Redesigning a nanobody against pyridoxamine 5'-phosphate oxidase

The target is pyridoxamine 5'-phosphate oxidase: MRKQEQEITDEFELRDIINKGKYAIITMSKNNEQYIVTLSYGYDGINNNLYFHTGTKGLKLDFIQSNPNVCATIIDDMGYINGECGHEYRSIVMVGKMSIMEDMNEKKHGMEIVLNHLEQAPTIIKERVLKNDEAYNSIVVLKLEIS

The starting binder is a nanobody, numbered sequentially along its chain: QVQLVESGGGLVQPGGSLRLSCAASGSLSIFNVHGWYRQAPGKQRELVAHIFGGGSTDYADSVKGRFTISRDNAKNTVYLQMNSLKPEDTAVYYCNERPAVRLHTPRGDGGDYDSWGQGTQVTVSS

Predicted starting complex, target first:
């Protein structure tokens, strides 16, 4: 097997996992303390960013503000193989900087990415729950820049 | 395995400019980070600049404002524009590609170690 052929296969697998995945497990740290959260995401394949939304409170926000460096994984669980003591899966691991979006245009962009990634009819959902700028005041949009 | 070939090094006077090129044998993946490193005689290899898959960049403090990293995806080439060169910039410059996103399966991990070019000498002298 040629290494170039394996690299092409890995590229396809990376794209397949990240495009099909719905949530990521995000590890974070602060002063040698570790914390993990699971959040649904949208993938921005043009800028190579993940976007998330979350509530305005929670320990994760304290960790991110203290230390933006995070490690994240997306898992494609393909099933336990009964009788064989085996588990079929694929996962990806990435590191990067997590930031809280303060700019309204960035919040709107991030939410479009999230909805387009997760929803079959994102326009309908956006029109119902994100009608105006005031609707964005009750959410926090996070961006993970993969590095 | 991507092969990286640097070019554009040479001898230049202080205050001069050079443009380094790093030609890759394959496509520049959004899932990789590309960078330039340098190693002066008797010193450790140090980061000069990164360009990330989404196009953002990062620079060592010593070169900020003087050096610009860029890439041309159609040509599979990463560039380093070096302006206002100083004698302290004298070094061998290396092109690098590393994975930013790594695959894992029960049979093994994907993604390779870093790929490095052979290096190109930059000498800044009167």
């Amino acid at each position: 097997m040629r290494k170039q052929e394996q690299e092409i296969t890995d590229e396809f697998e990376l794209r397949d996992i990240i495009n099909k995945g719905k949530y990521a497990i995000i590890t974070m740290s602060k002063n040698n303390e570790q914390y993990i959260v699971t959040l649904s995401y949208g993938y921005d394949g043009i800028n190579n960013n993940l976007y998330f939304h979350t509530g305005t409170k929670g320990l994760k926000l304290d960790f991110i503000q203290s230390n933006p460096n995070v490690c994240a994984t997306i898992i494609d669980d393909m099933g336990y193989i009964n009788g064989e003591c085996g588990h079929e899966y694929r996962s990806i691991v990435m590191v990067g900087k997590m930031s809280i979006m303060e700019d309204m245009n960035e919040k709107k962009h991030g939410m479009e990415i999230v909805l387009n990634h997760l929803e079959q009819a994102p326009t309908i959902i956006k029109e119902r729950v994100l009608k105006n700028d005031e609707a964005y005041n009750s959410i926090v949009v996070l961006k993970l820049e993969i590095s | 395995q991507v092969q990286l070939v640097e070019s554009g090094g040479g001898l230049v006077q202080p205050g001069g400019s050079l443009r380094l090129s790093c030609a890759a044998s394959g496509s520049l993946s959004i899932f990789n980070v590309h960078g330039w490193y340098r190693q002066a005689p008797g010193k450790q290899r140090e980061l000069v600049a990164h360009i990330f898959g989404g196009g953002s960049t990062d620079y060592a403090d010593s070169v900020k404002g003087r050096f610009t990293i860029s890439r041309d995806n159609a040509k599979n080439t990463v560039y380093l524009q070096m302006n206002s060169l100083k004698p302290e910039d004298t070094a061998v410059y290396y092109c690098n590609e590393r994975p930013a996103v790594r695959l894992h399966t029960p049979r093994g991990d994907g993604g390779d170690y870093d790929s490095w070019g052979q290096g190109t000498q930059v000498t800044v002298s009167s």

All structures and effects described here are predictions from a structural model, and none has been measured.

Could you say whether G53D, in the binder's CDR2, is likely to hurt the interaction with the target? Yes, it likely hurts it badly. In the starting design, our baseline, G53 only grazes target N48, and with aspartate the model cannot place the binder reliably. The site may lack room for a side chain, or the loop may need a backbone shape that glycine adopts easily.

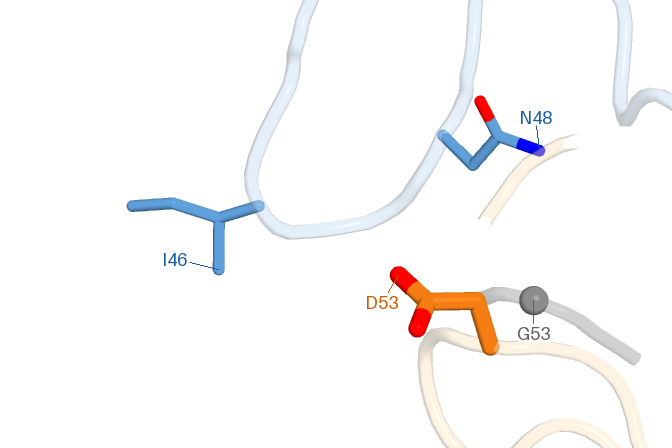
G53D overlaid on the baseline pose near target I46 and N48, with the old residue gray, the new one orange and target residues blue. These views use one predicted model apiece and draw its polar contacts as dashes; the text goes by what most predictions agree on, which may be fewer bonds.

Is the binder predicted to bind better with R98G, in CDR3? No, far worse. R98 makes only glancing contact with target S147, yet the glycine variant has no dependable pose. So slight a contact does not explain the loss, and the arginine may instead support the binder's own loop.

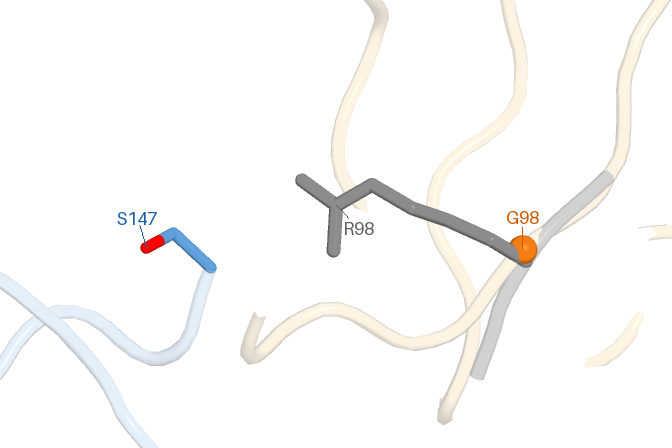
R98G overlaid on the baseline pose, with target S147.

Would you expect V101G, also in CDR3, to destabilise the complex? Yes, it is likely much less stable. V101 rests against target I92 and I146, and without its side chain no clear binding position emerges. Valine probably anchors the loop on this hydrophobic patch, which glycine cannot cover.

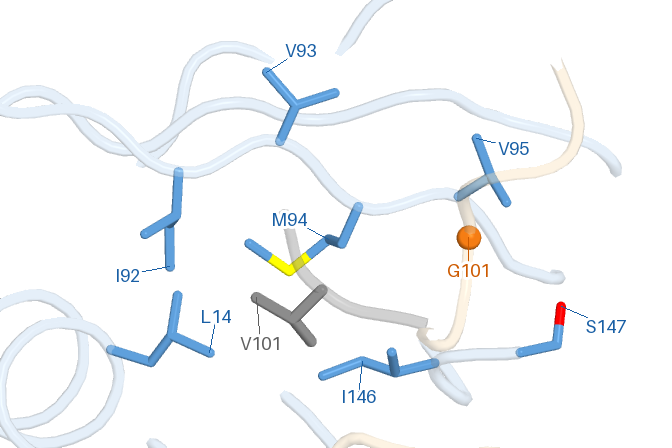
V101G overlaid on the baseline pose, with target residues including L14, I92 and I146.

Hypothetically, would S29F/V33L/R107Y make binding worse or better? Much worse, the model predicts. In CDR1, S29 hydrogen-bonds to target E11 and V33 lies against target S147, while R107 in CDR3 forms a salt bridge with target E88. The variant cannot be placed with confidence. It removes a hydroxyl and a positive charge and adds bulk, and any of these could be responsible.

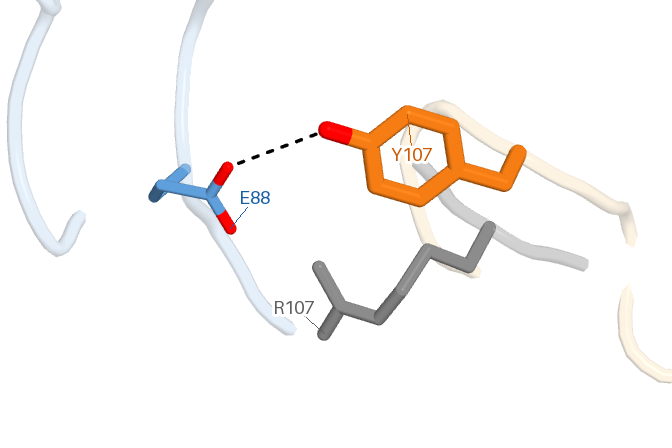
R107Y, with target E88.

Is G54T, in CDR2, likely to hurt the interaction? Yes, it likely does. G54 skims the target loop of I46, N47 and N48, whereas threonine presses against N47. Binder V101 gains contact with target M94 and binder L103 with target L14, but binder F52 leaves target S147. The branched side chain may nudge CDR2 out of position, at a cost the new packing does not repay.

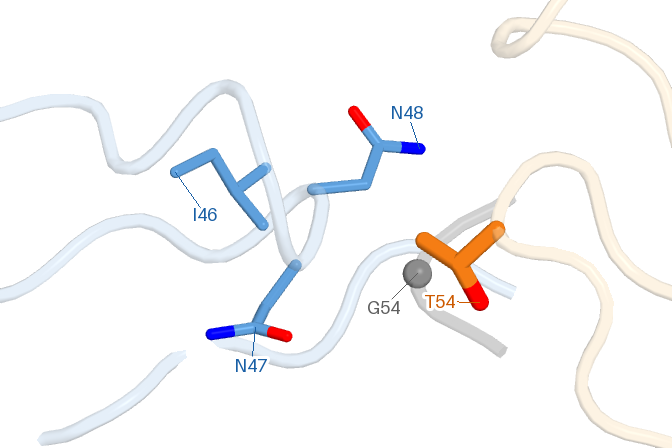
G54T beside target I46, N47 and N48.

Does the model have the binder binding better with S56N, in CDR2? No, about the same. S56 has no lasting contact with the target, and the longer asparagine reaches target E145 with a hydrogen bond. Such a bond may simply replace one to water, for little net gain. The baseline keeps serine.

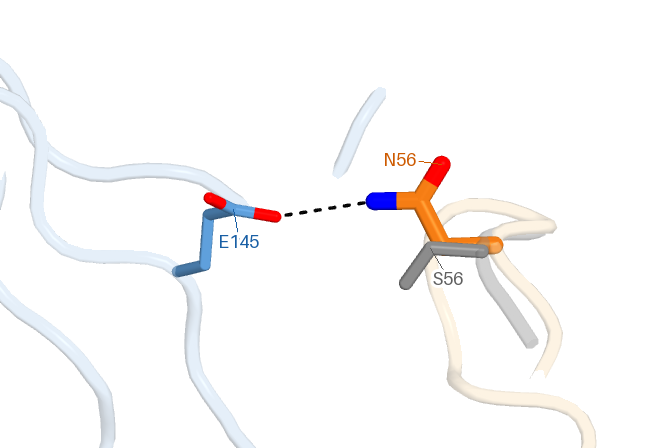
S56N, with target E145.

Would you expect R98K/L103F/D112F, all in CDR3, to destabilise the complex? Yes, it is likely destabilised. K98 lacks the arginine's faint contact with target S147. F103 keeps the leucine's packing on target D10 and E13 and adds L14, while F112 removes a negative charge near target E7 but finds no partner.

Elsewhere, binder T105 gains packing on target R90, but binder V101 loses target I146 and binder H104 loses its packing on target V93. The loop may be seated less well, though no single replacement can be blamed.

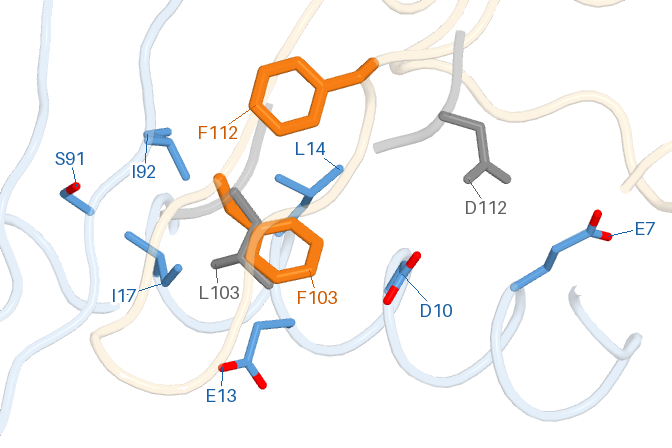
L103F and D112F, with target residues including E7, D10, E13 and L14.

Would D112E alone make predicted binding worse or better? Neither. Binder D112 sits near the like-charged target E7, while glutamate keeps the charge but makes no regular contact. That repulsion is probably a minor cost, and the baseline retains D112.

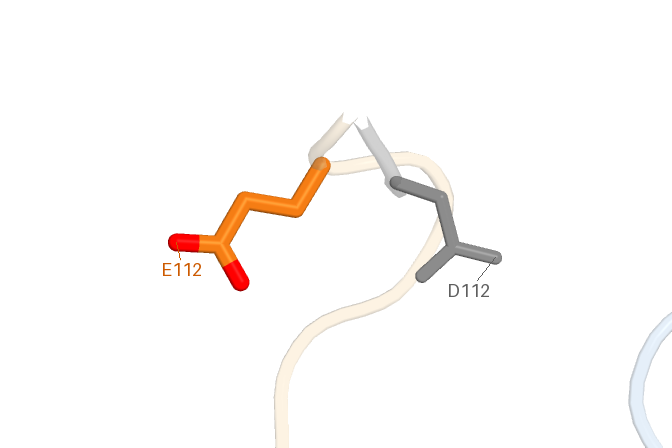
D112E with the baseline binder overlaid on the variant's pose, and no target residue near enough to draw.

Could you say whether I30M/F31D/T105I is likely to hurt the interaction? Yes, likely a great deal. In CDR1, I30 packs on target N48 and hydrogen-bonds to it through the backbone, and F31 lies across E11, L14 and R15 of a target helix. T105 in CDR3 just brushes target Y89 and R90. The variant has no reliable pose. Trading a ring for a negative charge beside target E11 is a plausible cause, but it is not tested alone.

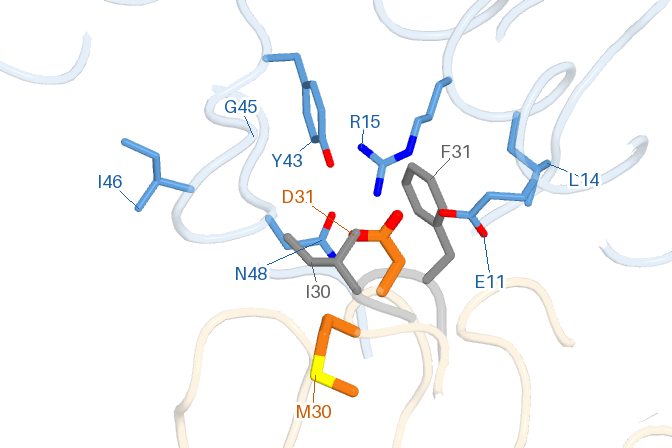
F31D and I30M overlaid on the baseline pose, with target residues including E11, L14, R15 and N48.

Is the binder expected to bind better with G53S, in CDR2? No, worse. Serine turns the glycine's marginal contact with target N48 into a hydrogen bond and still falls short. Since aspartate fares even worse here, the position seems to need glycine's small size or backbone freedom more than a polar contact.

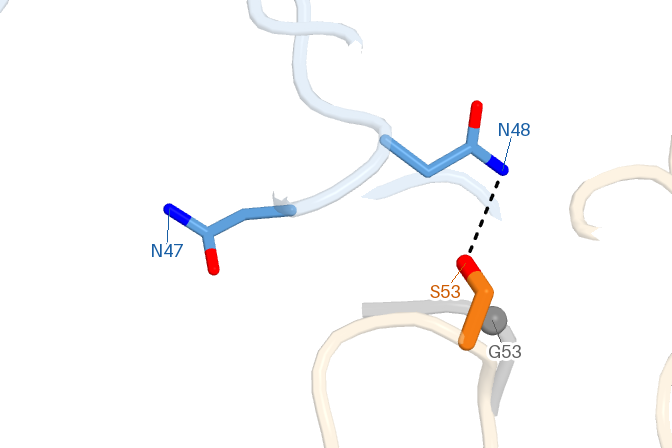
G53S beside target N47 and N48.

Would you expect A100E/L103Y/T105V, all in CDR3, to destabilise the complex? Yes, likely severely. A100 lightly touches target V93, M94, V95, I146 and S147, L103 packs on target D10 and E13, and T105 grazes target Y89 and R90. The variant finds no convincing pose. Glutamate may be ill suited to the mostly nonpolar surroundings of A100, or tyrosine too large at 103, but this round cannot separate the replacements.

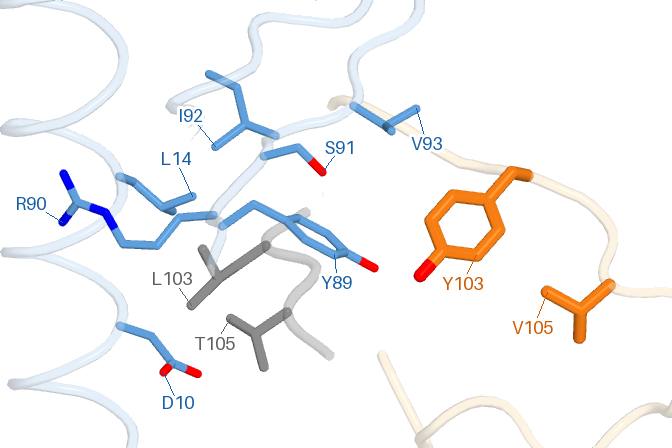
L103Y and T105V overlaid on the baseline pose, with target residues including D10, L14, Y89 and R90.

Hypothetically, would F31Y/T105W/P106Y make binding worse or better? Far worse, by prediction. The baseline has F31 on the target helix, T105 at the fringe of target Y89 and R90, and P106 against target Y89. With the replacements, the model settles on no trustworthy pose. Adjacent large rings could crowd CDR3 against the target strand, though the added hydroxyl at 31 may also matter.

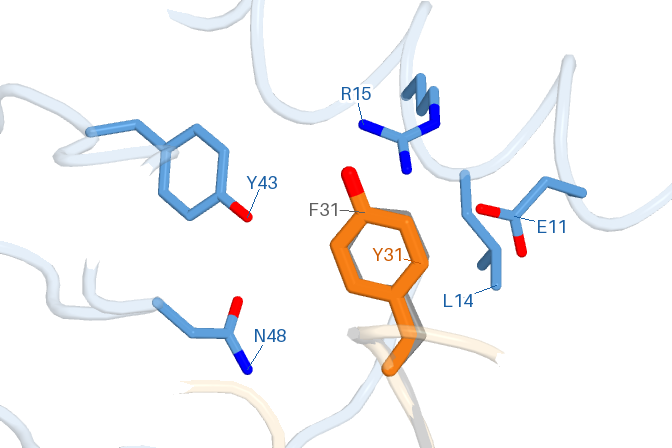
F31Y overlaid on the baseline pose, with target residues including E11, L14 and R15.

Is P106S, in CDR3, likely to hurt the interaction? No, it should actually help. Proline only packs on target Y89. Serine packs on target E88 and Y89, pairs backbone to backbone with Y89, and also hydrogen-bonds to that backbone through its side chain. Proline has no backbone NH to donate, so replacing it probably lets CDR3 extend its pairing along the target strand.

Binder L103 also gains target L14, binder H104 adds a backbone hydrogen bond to target S91, and binder T105 packs on target R90, although binder R107 loses its salt bridge to target E88. P106S joins the baseline.

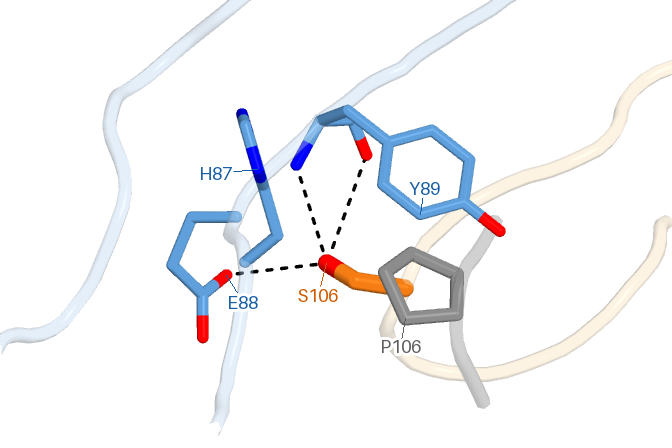
P106S beside target H87, E88 and Y89.

Is the binder predicted to bind better with S29V/H104Y/G111R added? Yes, better. In CDR1, V29 packs on target E11 where serine made a hydrogen bond. In CDR3, Y104 keeps the histidine's backbone bonds to target S91 and its packing on target V93, and R111 keeps the glycine's backbone bond to target D10. A salt bridge that binder R107 makes with target E13 in the baseline disappears.

These contacts do not explain the gain. The larger ring may cover target V93 better, or the positive charge may suit the acidic helix, but neither is tested alone. All three replacements enter the baseline.

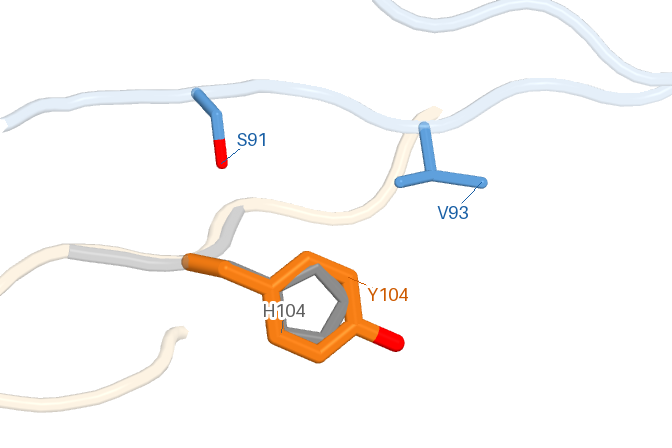
H104Y, with target S91 and V93.

Would you expect V29S/S56R/G110H to destabilise the complex? No, stability likely stays about the same. S29 recovers its hydrogen bond to target E11. R56 skims target E145, I146 and S147, where serine only skimmed E145. In CDR3, H110 packs on and hydrogen-bonds to target D10, which glycine hardly reached.

Binder Q1 gains a backbone bond to target E7 and binder F31 reaches target I18, but binder R111 loses its bond to target D10. Gains and losses may cancel, and the baseline is unchanged.

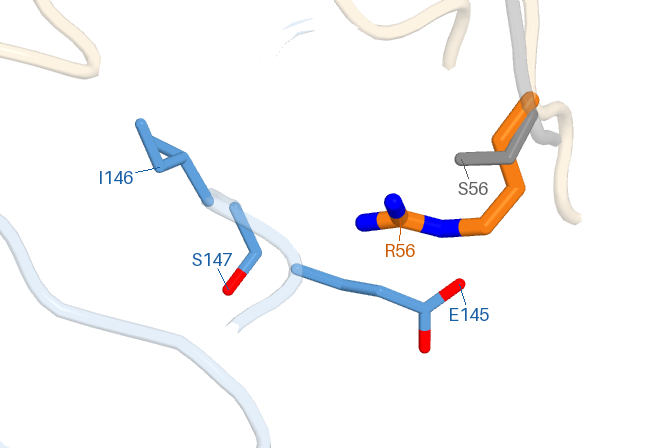
S56R, with target E145, I146 and S147.

Would V101I/R111Y/Y113F, all in CDR3, make predicted binding worse or better? Worse. I101 packs on target L14, I92 and I146, just as valine does in this baseline. Y111 keeps the backbone bond to target D10 and adds packing on target K3 and Q6, but gives up a positive charge. F113 lacks the hydroxyl with which tyrosine bonds to target E7.

Binder S115 gains a hydrogen bond to target K3, while binder E97 comes near the like-charged target E7. A poorer match to the acidic helix is one possible reason, and crowding at 101 is another.

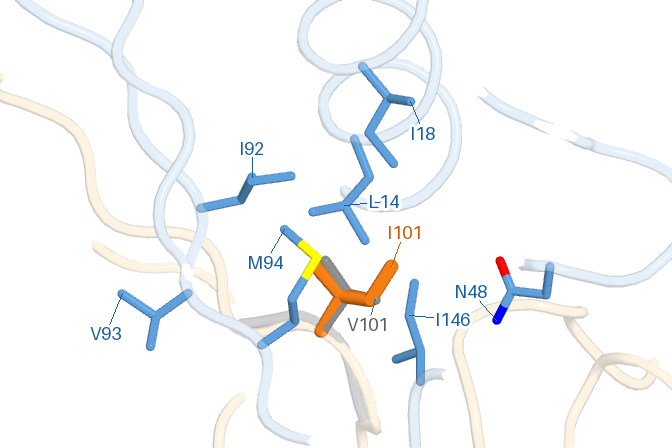
V101I, with target residues including L14, I92 and I146.

Could you say whether V29S/R102I/Y104F is likely to hurt the interaction? Yes, it likely hurts it. S29 again exchanges packing on target E11 for a hydrogen bond, and I102 preserves the arginine's backbone pairing with target V93. F104 still pairs with target S91 and packs on target V93, but the additional backbone bond to S91 is gone, as is the bond from binder R111 to target D10. Those losses, or the missing charge at 102, may explain the decline, but the replacements cannot be judged separately.

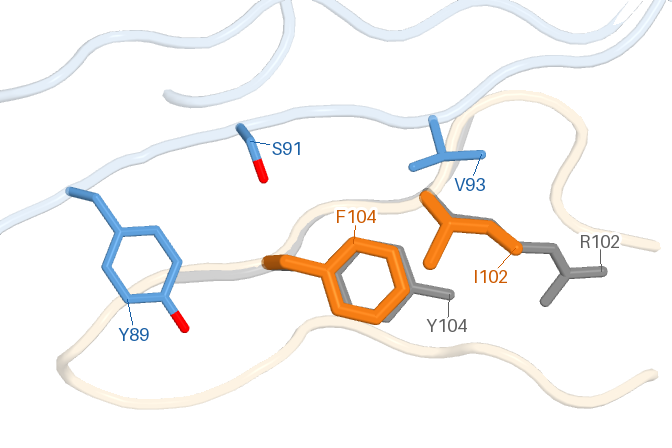
Y104F and R102I, with target Y89, S91 and V93.

The best design overall carries S29V/H104Y/P106S/G111R. It is predicted to bind far better than the start, with moderate confidence in its modelled interface.

Its sequence is: QVQLVESGGGLVQPGGSLRLSCAASGSLVIFNVHGWYRQAPGKQRELVAHIFGGGSTDYADSVKGRFTISRDNAKNTVYLQMNSLKPEDTAVYYCNERPAVRLYTSRGDGRDYDSWGQGTQVTVSS

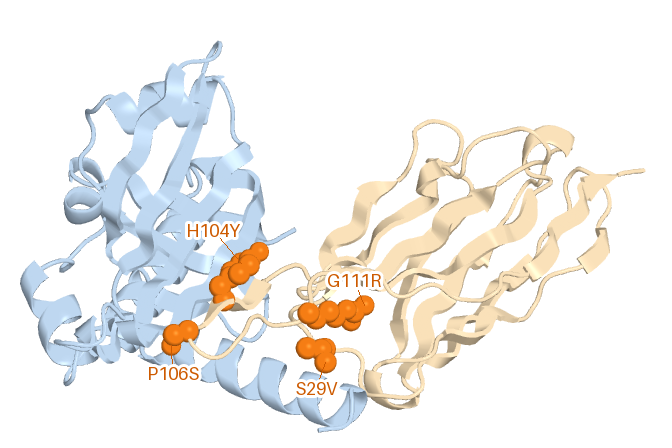
The final complex, with the target pale blue, the binder pale orange and the side chains that differ from the start as orange spheres.

The predictions favor a CDR3 that runs along the target strand, with binder R102, Y104 and S106 pairing through their backbones with target V93, S91 and Y89. Position 106 does better with small, polar serine than with proline. Position 101 needs a hydrophobic side chain such as valine against target L14, I92 and I146. The best design also keeps binder F31 and L103 on the target helix, and binder I30 and F52 against target N48 and S147.

Near the target's acidic residues, the favored design has binder Y113 bonding to E7, the backbone of binder R111 bonding to D10, and binder R107 bridging to E88, though that bridge comes and goes between models. The support for V29, Y104 and R111 is shared among them.

The predictions argue against adding side chains at binder G53 and G54, or stripping them from R98 and V101. Combinations that alter binder F31 or enlarge L103 also fare poorly, although the cause is not isolated. An extra hydrogen bond is not enough in itself, as binder positions 53 and 56 show.